User: The target is an acyl carrier protein from an unclassified Pseudomonas: METKRDKTQLTKAIIDLFVSTIGFIPRDAVTLKTNFIRDFAIIDDDLTCFMMQVKWQYQLKPEAGDWERIETIEEVVDLILAKPDL

The starting binder is: NNNRKKLSAKMLKKLKELLKKMGPKARKEMVEFLEKMAENGDLDDDDVEFMVALFKHFSRRLKEWLKKQ

The two are predicted to dock like this:
Amino acid sequence: METKRDKTQLTKAIIDLFVSTIGFIPRDAVTLKTNFIRDFAIIDDDLTCFMMQVKWQYQLKPEAGDWERIETIEEVVDLILAKPDL
Amino acid sequence: NNNRKKLSAKMLKKLKELLKKMGPKARKEMVEFLEKMAENGDLDDDDVEFMVALFKHFSRRLKEWLKKQ
């Protein structure tokens, strides 16, 4: 069973990717509870770029319905943790 | 891992239409990213379909958020 340490490391990596992709967002303002649109009004093309990079970097093959219901950093992290490497 | 795949004409058309809707900066970044995926053999029809679905979803959510402001 994976420890909390793995979620912590993944969270850091996802926040780093989020900040690098979106720009103009201070890293210390981003948490697991950050909601992409409600908190920062991030526009659709930037969110699409971010999510495609997540999908590719973690070699995920999700259905679009799984990803389009994601609204927060934690939901991205949890989706990755729930999907084993295939 | 040699997973070379060709995009169908349908998906290529959808991808081009989506890219036209993106702002110039995001479009440039997306094109560069997609070229890297393609060079690695990682870009297929499922990837394009996923990207189109994501964009439609976030566009819908953003419009909903704008109505509340």

Where do they meet?

Reply: The binder's second and third helices, with nearby loops, cover a mostly helical site. It includes the target's nonpolar I37, M51, M52, W56 and W67, acidic D44, D45, E68 and E71, and basic K55. Every structure and binding effect here is computed, not measured.

User: The first design changes the binder's third helix: F to M at position 55 and R to K at position 61. F55 touches target D44, D45 and T48; R61 touches target I37 and salt-bridges E71. Does affinity improve?

Reply: Yes, predicted affinity improves, making this the running best. K61 preserves the arginine's contacts, M55 keeps only T48, and binder L54 gains target T48 and M51. Flexible methionine may let the helix settle, though neither substitution is tested alone.

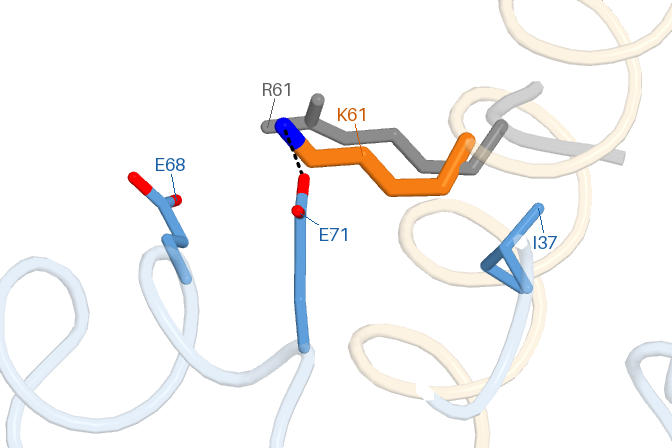
R to K at position 61 near target I37, E68 and E71, with the old side chain gray, the new orange and target residues blue. Only one of the repeated predictions is pictured each time, with dashes for its possible hydrogen bonds; a bond that most other predictions lack is treated as absent in the text.

User: Do M to S at position 30, F to Y at position 50 and A to G at position 53 undermine the running best? M30 touches target T48, C49 and M52; F50 touches M52, K55, P62 and W67; A53 touches W67.

Reply: Yes, they badly undermine predicted binding. Y50 adds a hydrogen bond to target M51's backbone, but S30 keeps only C49 and G53 hardly reaches W67. Lost nonpolar packing probably outweighs the bond.

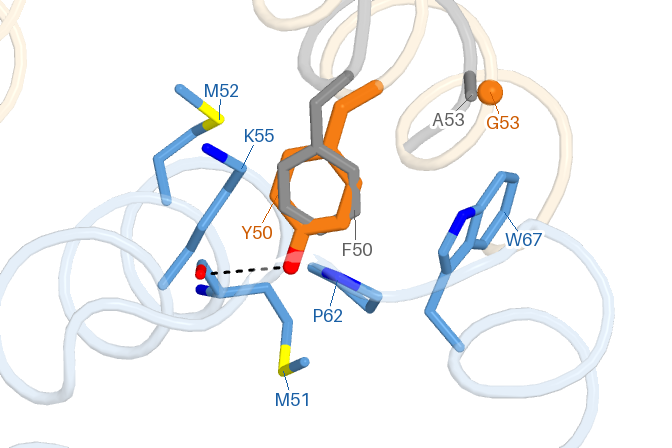
F to Y at position 50 and A to G at position 53, by target M52 and W67.

User: Which way do M to F at position 22 and D to E at position 46 shift affinity? Binder M22, in a loop, touches target D45; binder D46 has no lasting contact.

Reply: Sharply downward, in the prediction. F22 still touches D45 and E46 finds no steady partner, so the contacts don't explain it.

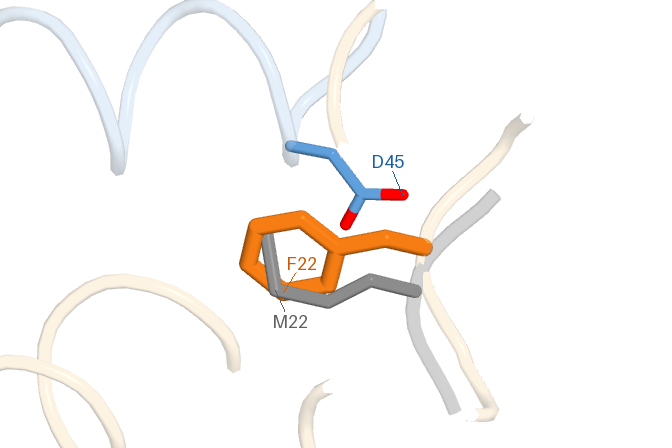
M to F at position 22, beside target D45.

User: What follows for engagement from A to H at position 26 and M to T at position 55? A26 rests on target D45, M55 on T48.

Reply: Probably much weaker engagement. H26 hydrogen-bonds to target D46 and T55 to T48, but binder G23 loses its backbone bond to target D45. The bulkier histidine may displace that loop.

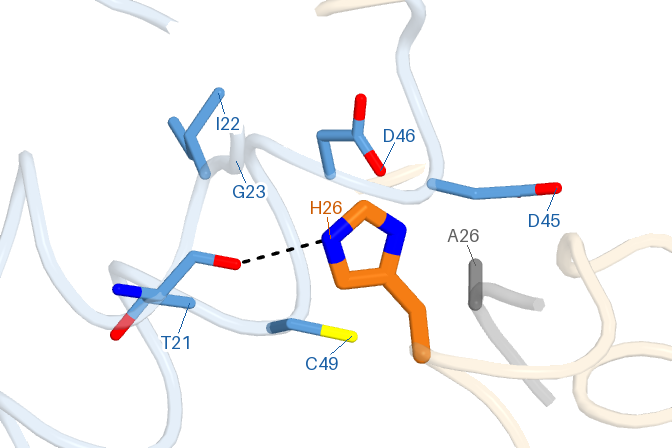
A to H at position 26, near target D45 and D46.

User: Would A to K at position 26, F to Y at position 50 and K to Y at position 61 make binding worse or better? The old residues touch target D45, the M52/W67 patch and I37/E71, respectively.

Reply: Worse, as modelled. K26 salt-bridges target D46 and Y50 packs much as before, while Y61 replaces the E71 salt bridge with a hydrogen bond. Losing that charge pairing may contribute.

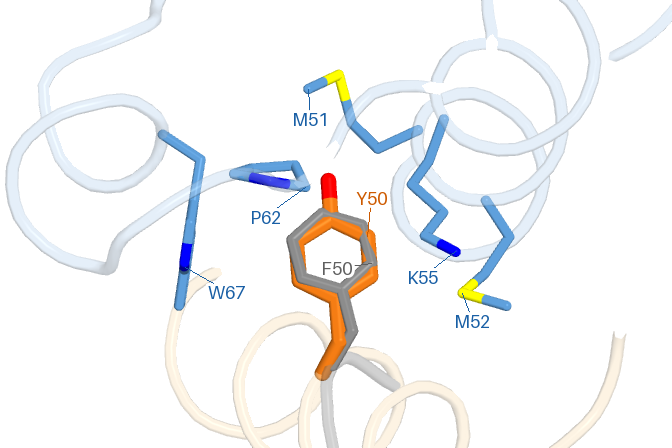
F to Y at position 50, among target M52, K55, P62 and W67.

User: Do F to L at position 33, M to I at position 51 and W to E at position 65 improve or worsen binding? F33 touches target M52, Q53 and W56; binder M51 touches M52; W65 touches I37, R38 and A41.

Reply: They worsen predicted binding. L33 and I51 keep their partners, but E65 loses A41. Glutamate probably covers this partly nonpolar patch less well than tryptophan.

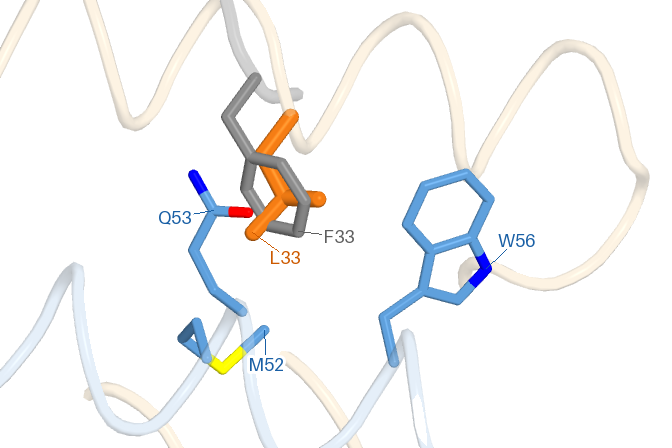
F to L at position 33, against target M52, Q53 and W56.

User: Does affinity improve with M to I at position 51, L to H at position 62 and W to K at position 65? Binder M51 and W65 sit as just described, and L62 skims target I37, I42 and D44.

Reply: No, predicted affinity drops. I51 keeps target M52 and H62 meets D44, but K65 only grazes its patch. Tryptophan's broad ring again seems missed, though the recurring I51 could also cost something.

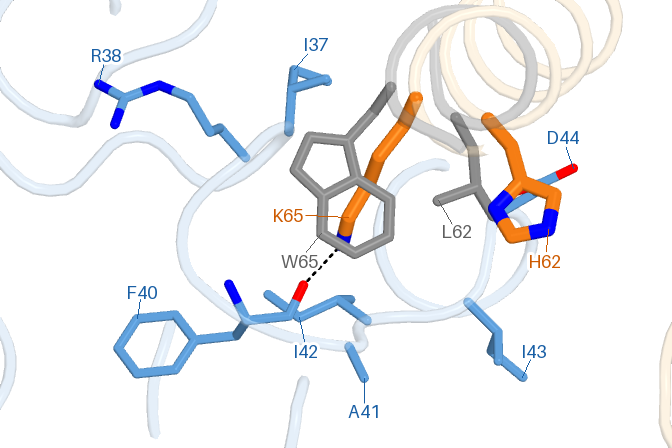
W to K at position 65 and L to H at position 62, near target I37, R38 and D44.

User: Do F to L at position 33, H to A at position 57 and L to K at position 66 undermine the running best? F33 lies across target M52, Q53 and W56; H57 touches W67 and bonds to E68's backbone; L66 has no stable partner.

Reply: Yes, the prediction is weaker. L33 keeps its contacts and K66 gains none, while A57 merely touches E68. Binder A53 also loses target W67, so thinner packing there may matter.

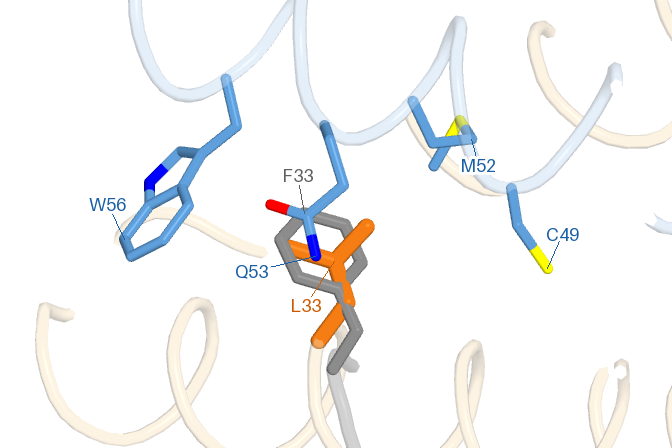
F to L at position 33, near target C49, M52 and W56.

User: Predict the affinity shift from M to W at position 37, F to A at position 58 and W to V at position 65. M37 touches target W56; F58 touches D44, L47, T48 and M51; W65 covers I37, R38 and A41.

Reply: Downward, likely by a lot. No reliable bound structure emerges, so new contacts are unknown. Removing the aromatic rings at 58 and 65 plausibly strips out central packing.

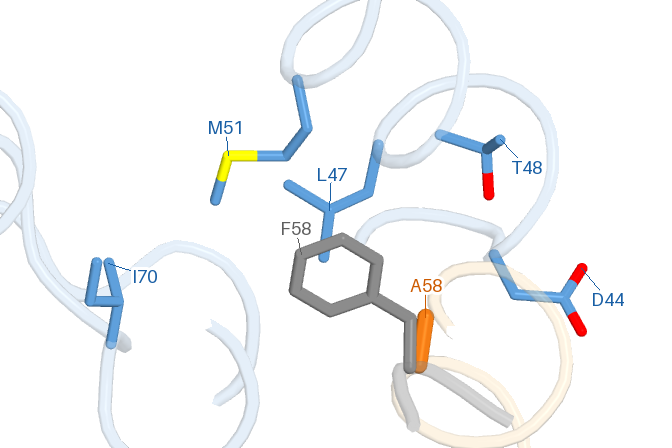
F to A at position 58, by target L47, T48 and M51.

User: What about engagement with M to F at position 22, F to L at position 33 and A to F at position 53? The old residues touch target D45, M52/Q53/W56 and W67, respectively.

Reply: Probably stronger engagement; this becomes the running best. F22 extends to target T48 and C49, L33 keeps its partners, and F53 reaches A64 and E68. Added aromatic surface may help, but F22 and L33 also appear in weaker designs, so context seems important.

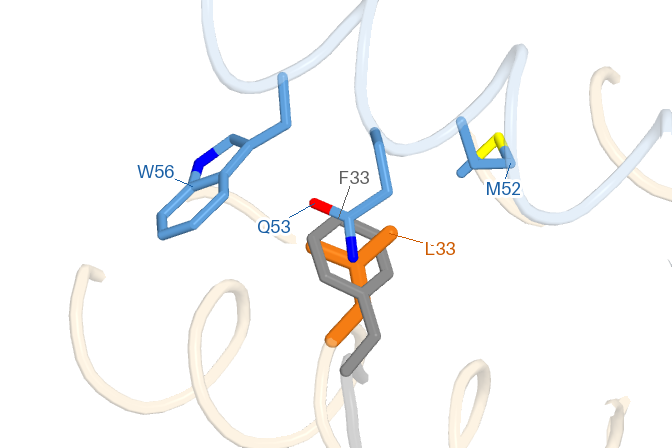
F to L at position 33, facing target M52, Q53 and W56.

User: Would E to Q at position 29 and D to N at position 42 be worse or better? E29 brushes target T21 and C49; D42 hydrogen-bonds to W56.

Reply: Neither, as predicted, so the running best stands. Q29 bonds to T21's backbone while N42 loses the W56 bond, perhaps an even trade.

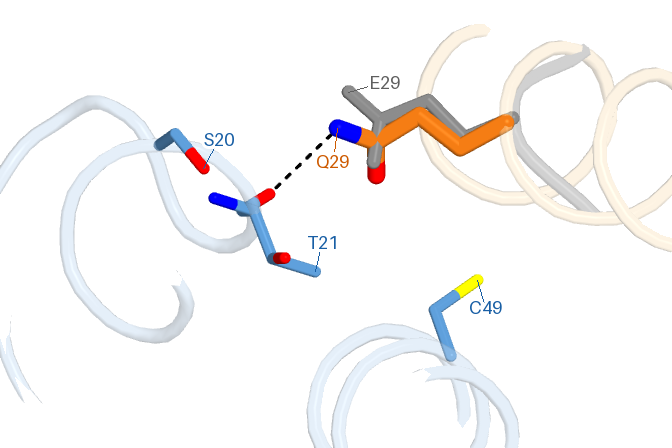
E to Q at position 29, near target T21 and C49.

User: Do K to R at position 25, S to G at position 59 and K to S at position 61 help or hurt? K25 grazes target T21 and I22, S59 hydrogen-bonds to D44, and K61 touches I37 and salt-bridges E71.

Reply: They hurt predicted binding. R25 bonds to I22's backbone and salt-bridges target D46, which apparently cannot offset G59 and S61 giving up their bonds to D44 and E71.

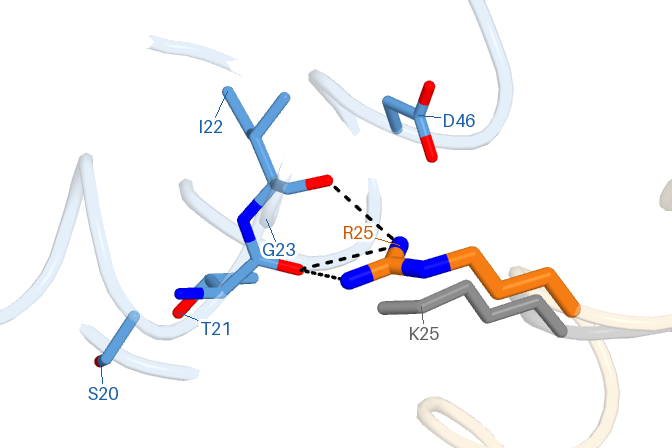
K to R at position 25, near target I22 and D46.

User: Does affinity improve with N to F at position 40 and K to L at position 61? N40 touches target W56, and K61 pairs with E71.

Reply: No, predicted affinity plunges, with no dependable pose. Leucine cannot pair with glutamate, which fits the other designs lacking a positive charge here, but F40 may share the blame.

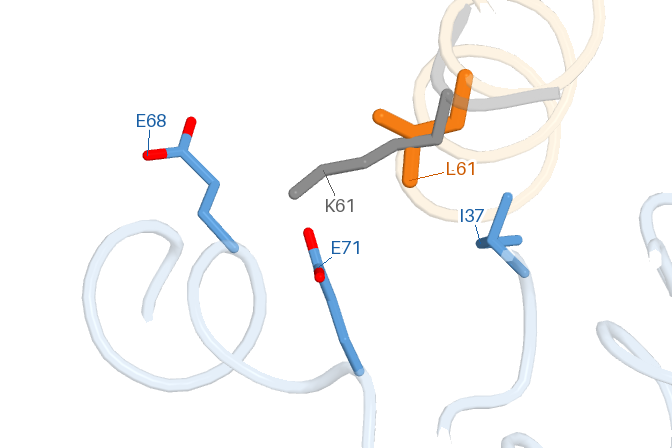
K to L at position 61, near target I37, E68 and E71.

User: Do L to A at position 33, D to N at position 47 and F to W at position 50 undermine the running best? L33 touches target M52, Q53 and W56; D47 salt-bridges K55; F50 sits among M52, K55, P62 and W67.

Reply: Yes, severely in the prediction, and the binder's placement is uncertain. Lost packing, lost charge or crowding by tryptophan could each contribute.

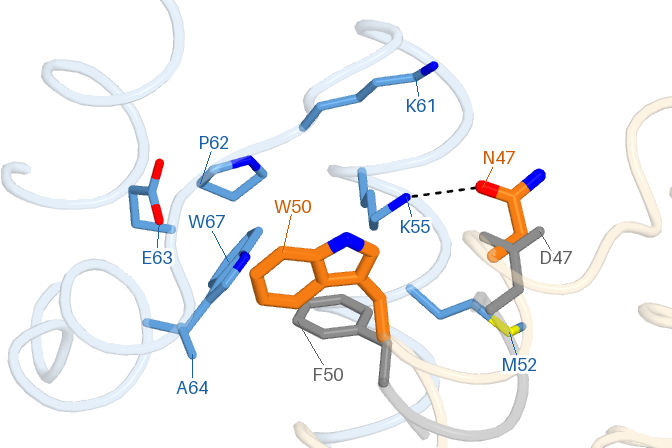
F to W at position 50 and D to N at position 47, near target K55 and W67.

User: Which way does affinity move with M to A at position 51 and H to Q at position 57? Binder M51 touches target M52; H57 bonds to E68's backbone.

Reply: Downward, likely far. A51 still touches M52, and Q57 touches E68 without that bond. Alanine may leave a gap against the target's methionine.

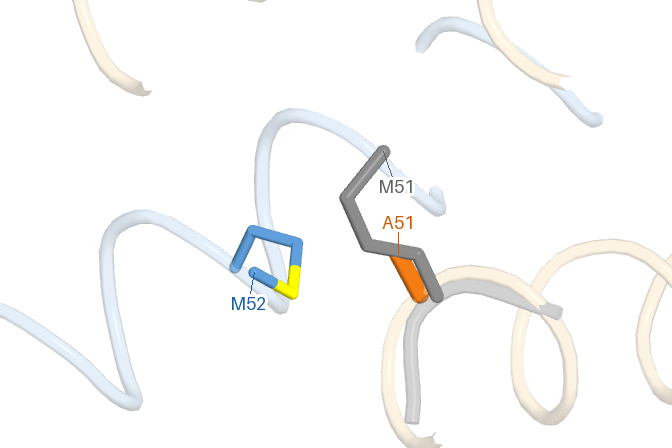
M to A at position 51, against target M52.

User: Predict engagement after G to T at position 23 and H to N at position 57. G23's backbone bonds to target D45; H57 bonds to E68's backbone.

Reply: Probably stronger, giving a new running best. T23 keeps the backbone bond and adds a side-chain bond to D45, a likely benefit since hydroxyls suit carboxylates. N57 only touches E68, whose backbone now bonds to binder K61. The substitutions' effects cannot be separated.

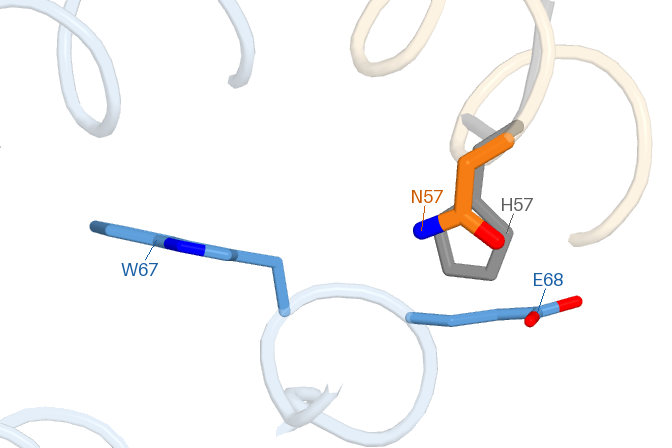
H to N at position 57, beside target W67 and E68.

User: Would F to K at position 22, F to H at position 53 and N to H at position 57 be worse or better? F22 touches target D45 and T48, F53 touches W67 and E68, and N57 touches E68.

Reply: Much worse, by prediction, with no trustworthy pose. Histidine at 57 occurs in earlier running bests, so losing the phenylalanines' packing seems the likelier cause.

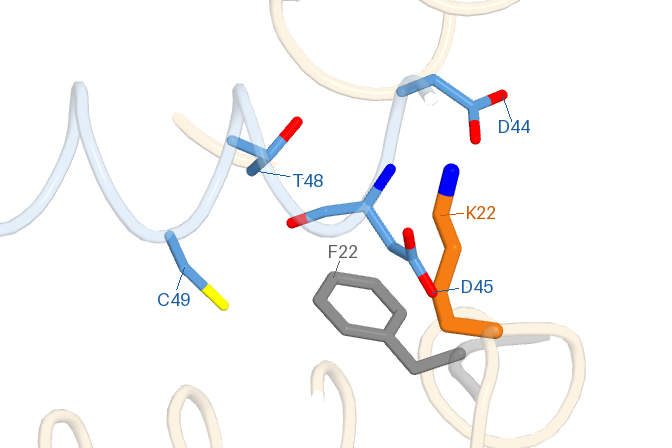
F to K at position 22, laid onto the earlier design's pose near target D45 and T48.

User: Do M to H at position 51 and S to N at position 59 improve or worsen binding? Binder M51 touches target M52; S59 hydrogen-bonds to D44.

Reply: They greatly worsen predicted binding. H51 touches T48 and M52, N59 loses the D44 bond, and binder T23 loses its side-chain bond to D45. Polar histidine may fit this nonpolar spot poorly.

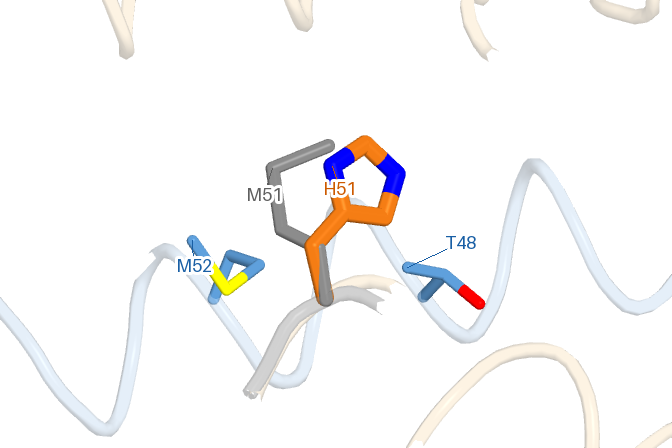
M to H at position 51, near target T48 and M52.

User: Which design is best overall?

Reply: The one combining F22, T23, L33, F53, M55, N57 and K61. It has a confidently modelled interface and is predicted to bind far better than the start: NNNRKKLSAKMLKKLKELLKKFTPKARKEMVELLEKMAENGDLDDDDVEFMVFLMKNFSRKLKEWLKKQ

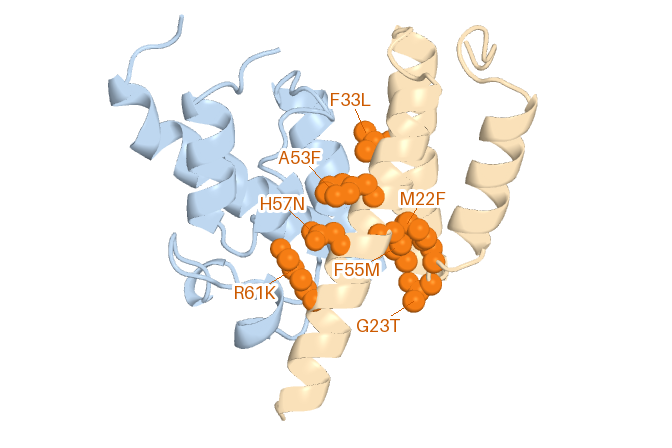
The final complex, target pale blue and binder pale orange, with side chains that differ from the start as orange spheres.

User: What does this target want from a binder?

Reply: The predictions favor a nonpolar core: binder M30, L33, M37, F50, M51 and L54 around target M52, with F58 against L47 and M51. Aromatics suit the flanks, with binder F22 at target T48, F53 at W67 and W65 at I37 and A41.

They also favor matched polar partners: binder K61 for target E71, D47 for K55, and the hydroxyls of T23 and S59 for D45 and D44.

They disfavor shrinking the core or making it polar, removing the positive charge at 61, and replacing F50, M51 or W65, even when new hydrogen bonds form. Since substitutions always come in groups, each position's role remains an inference.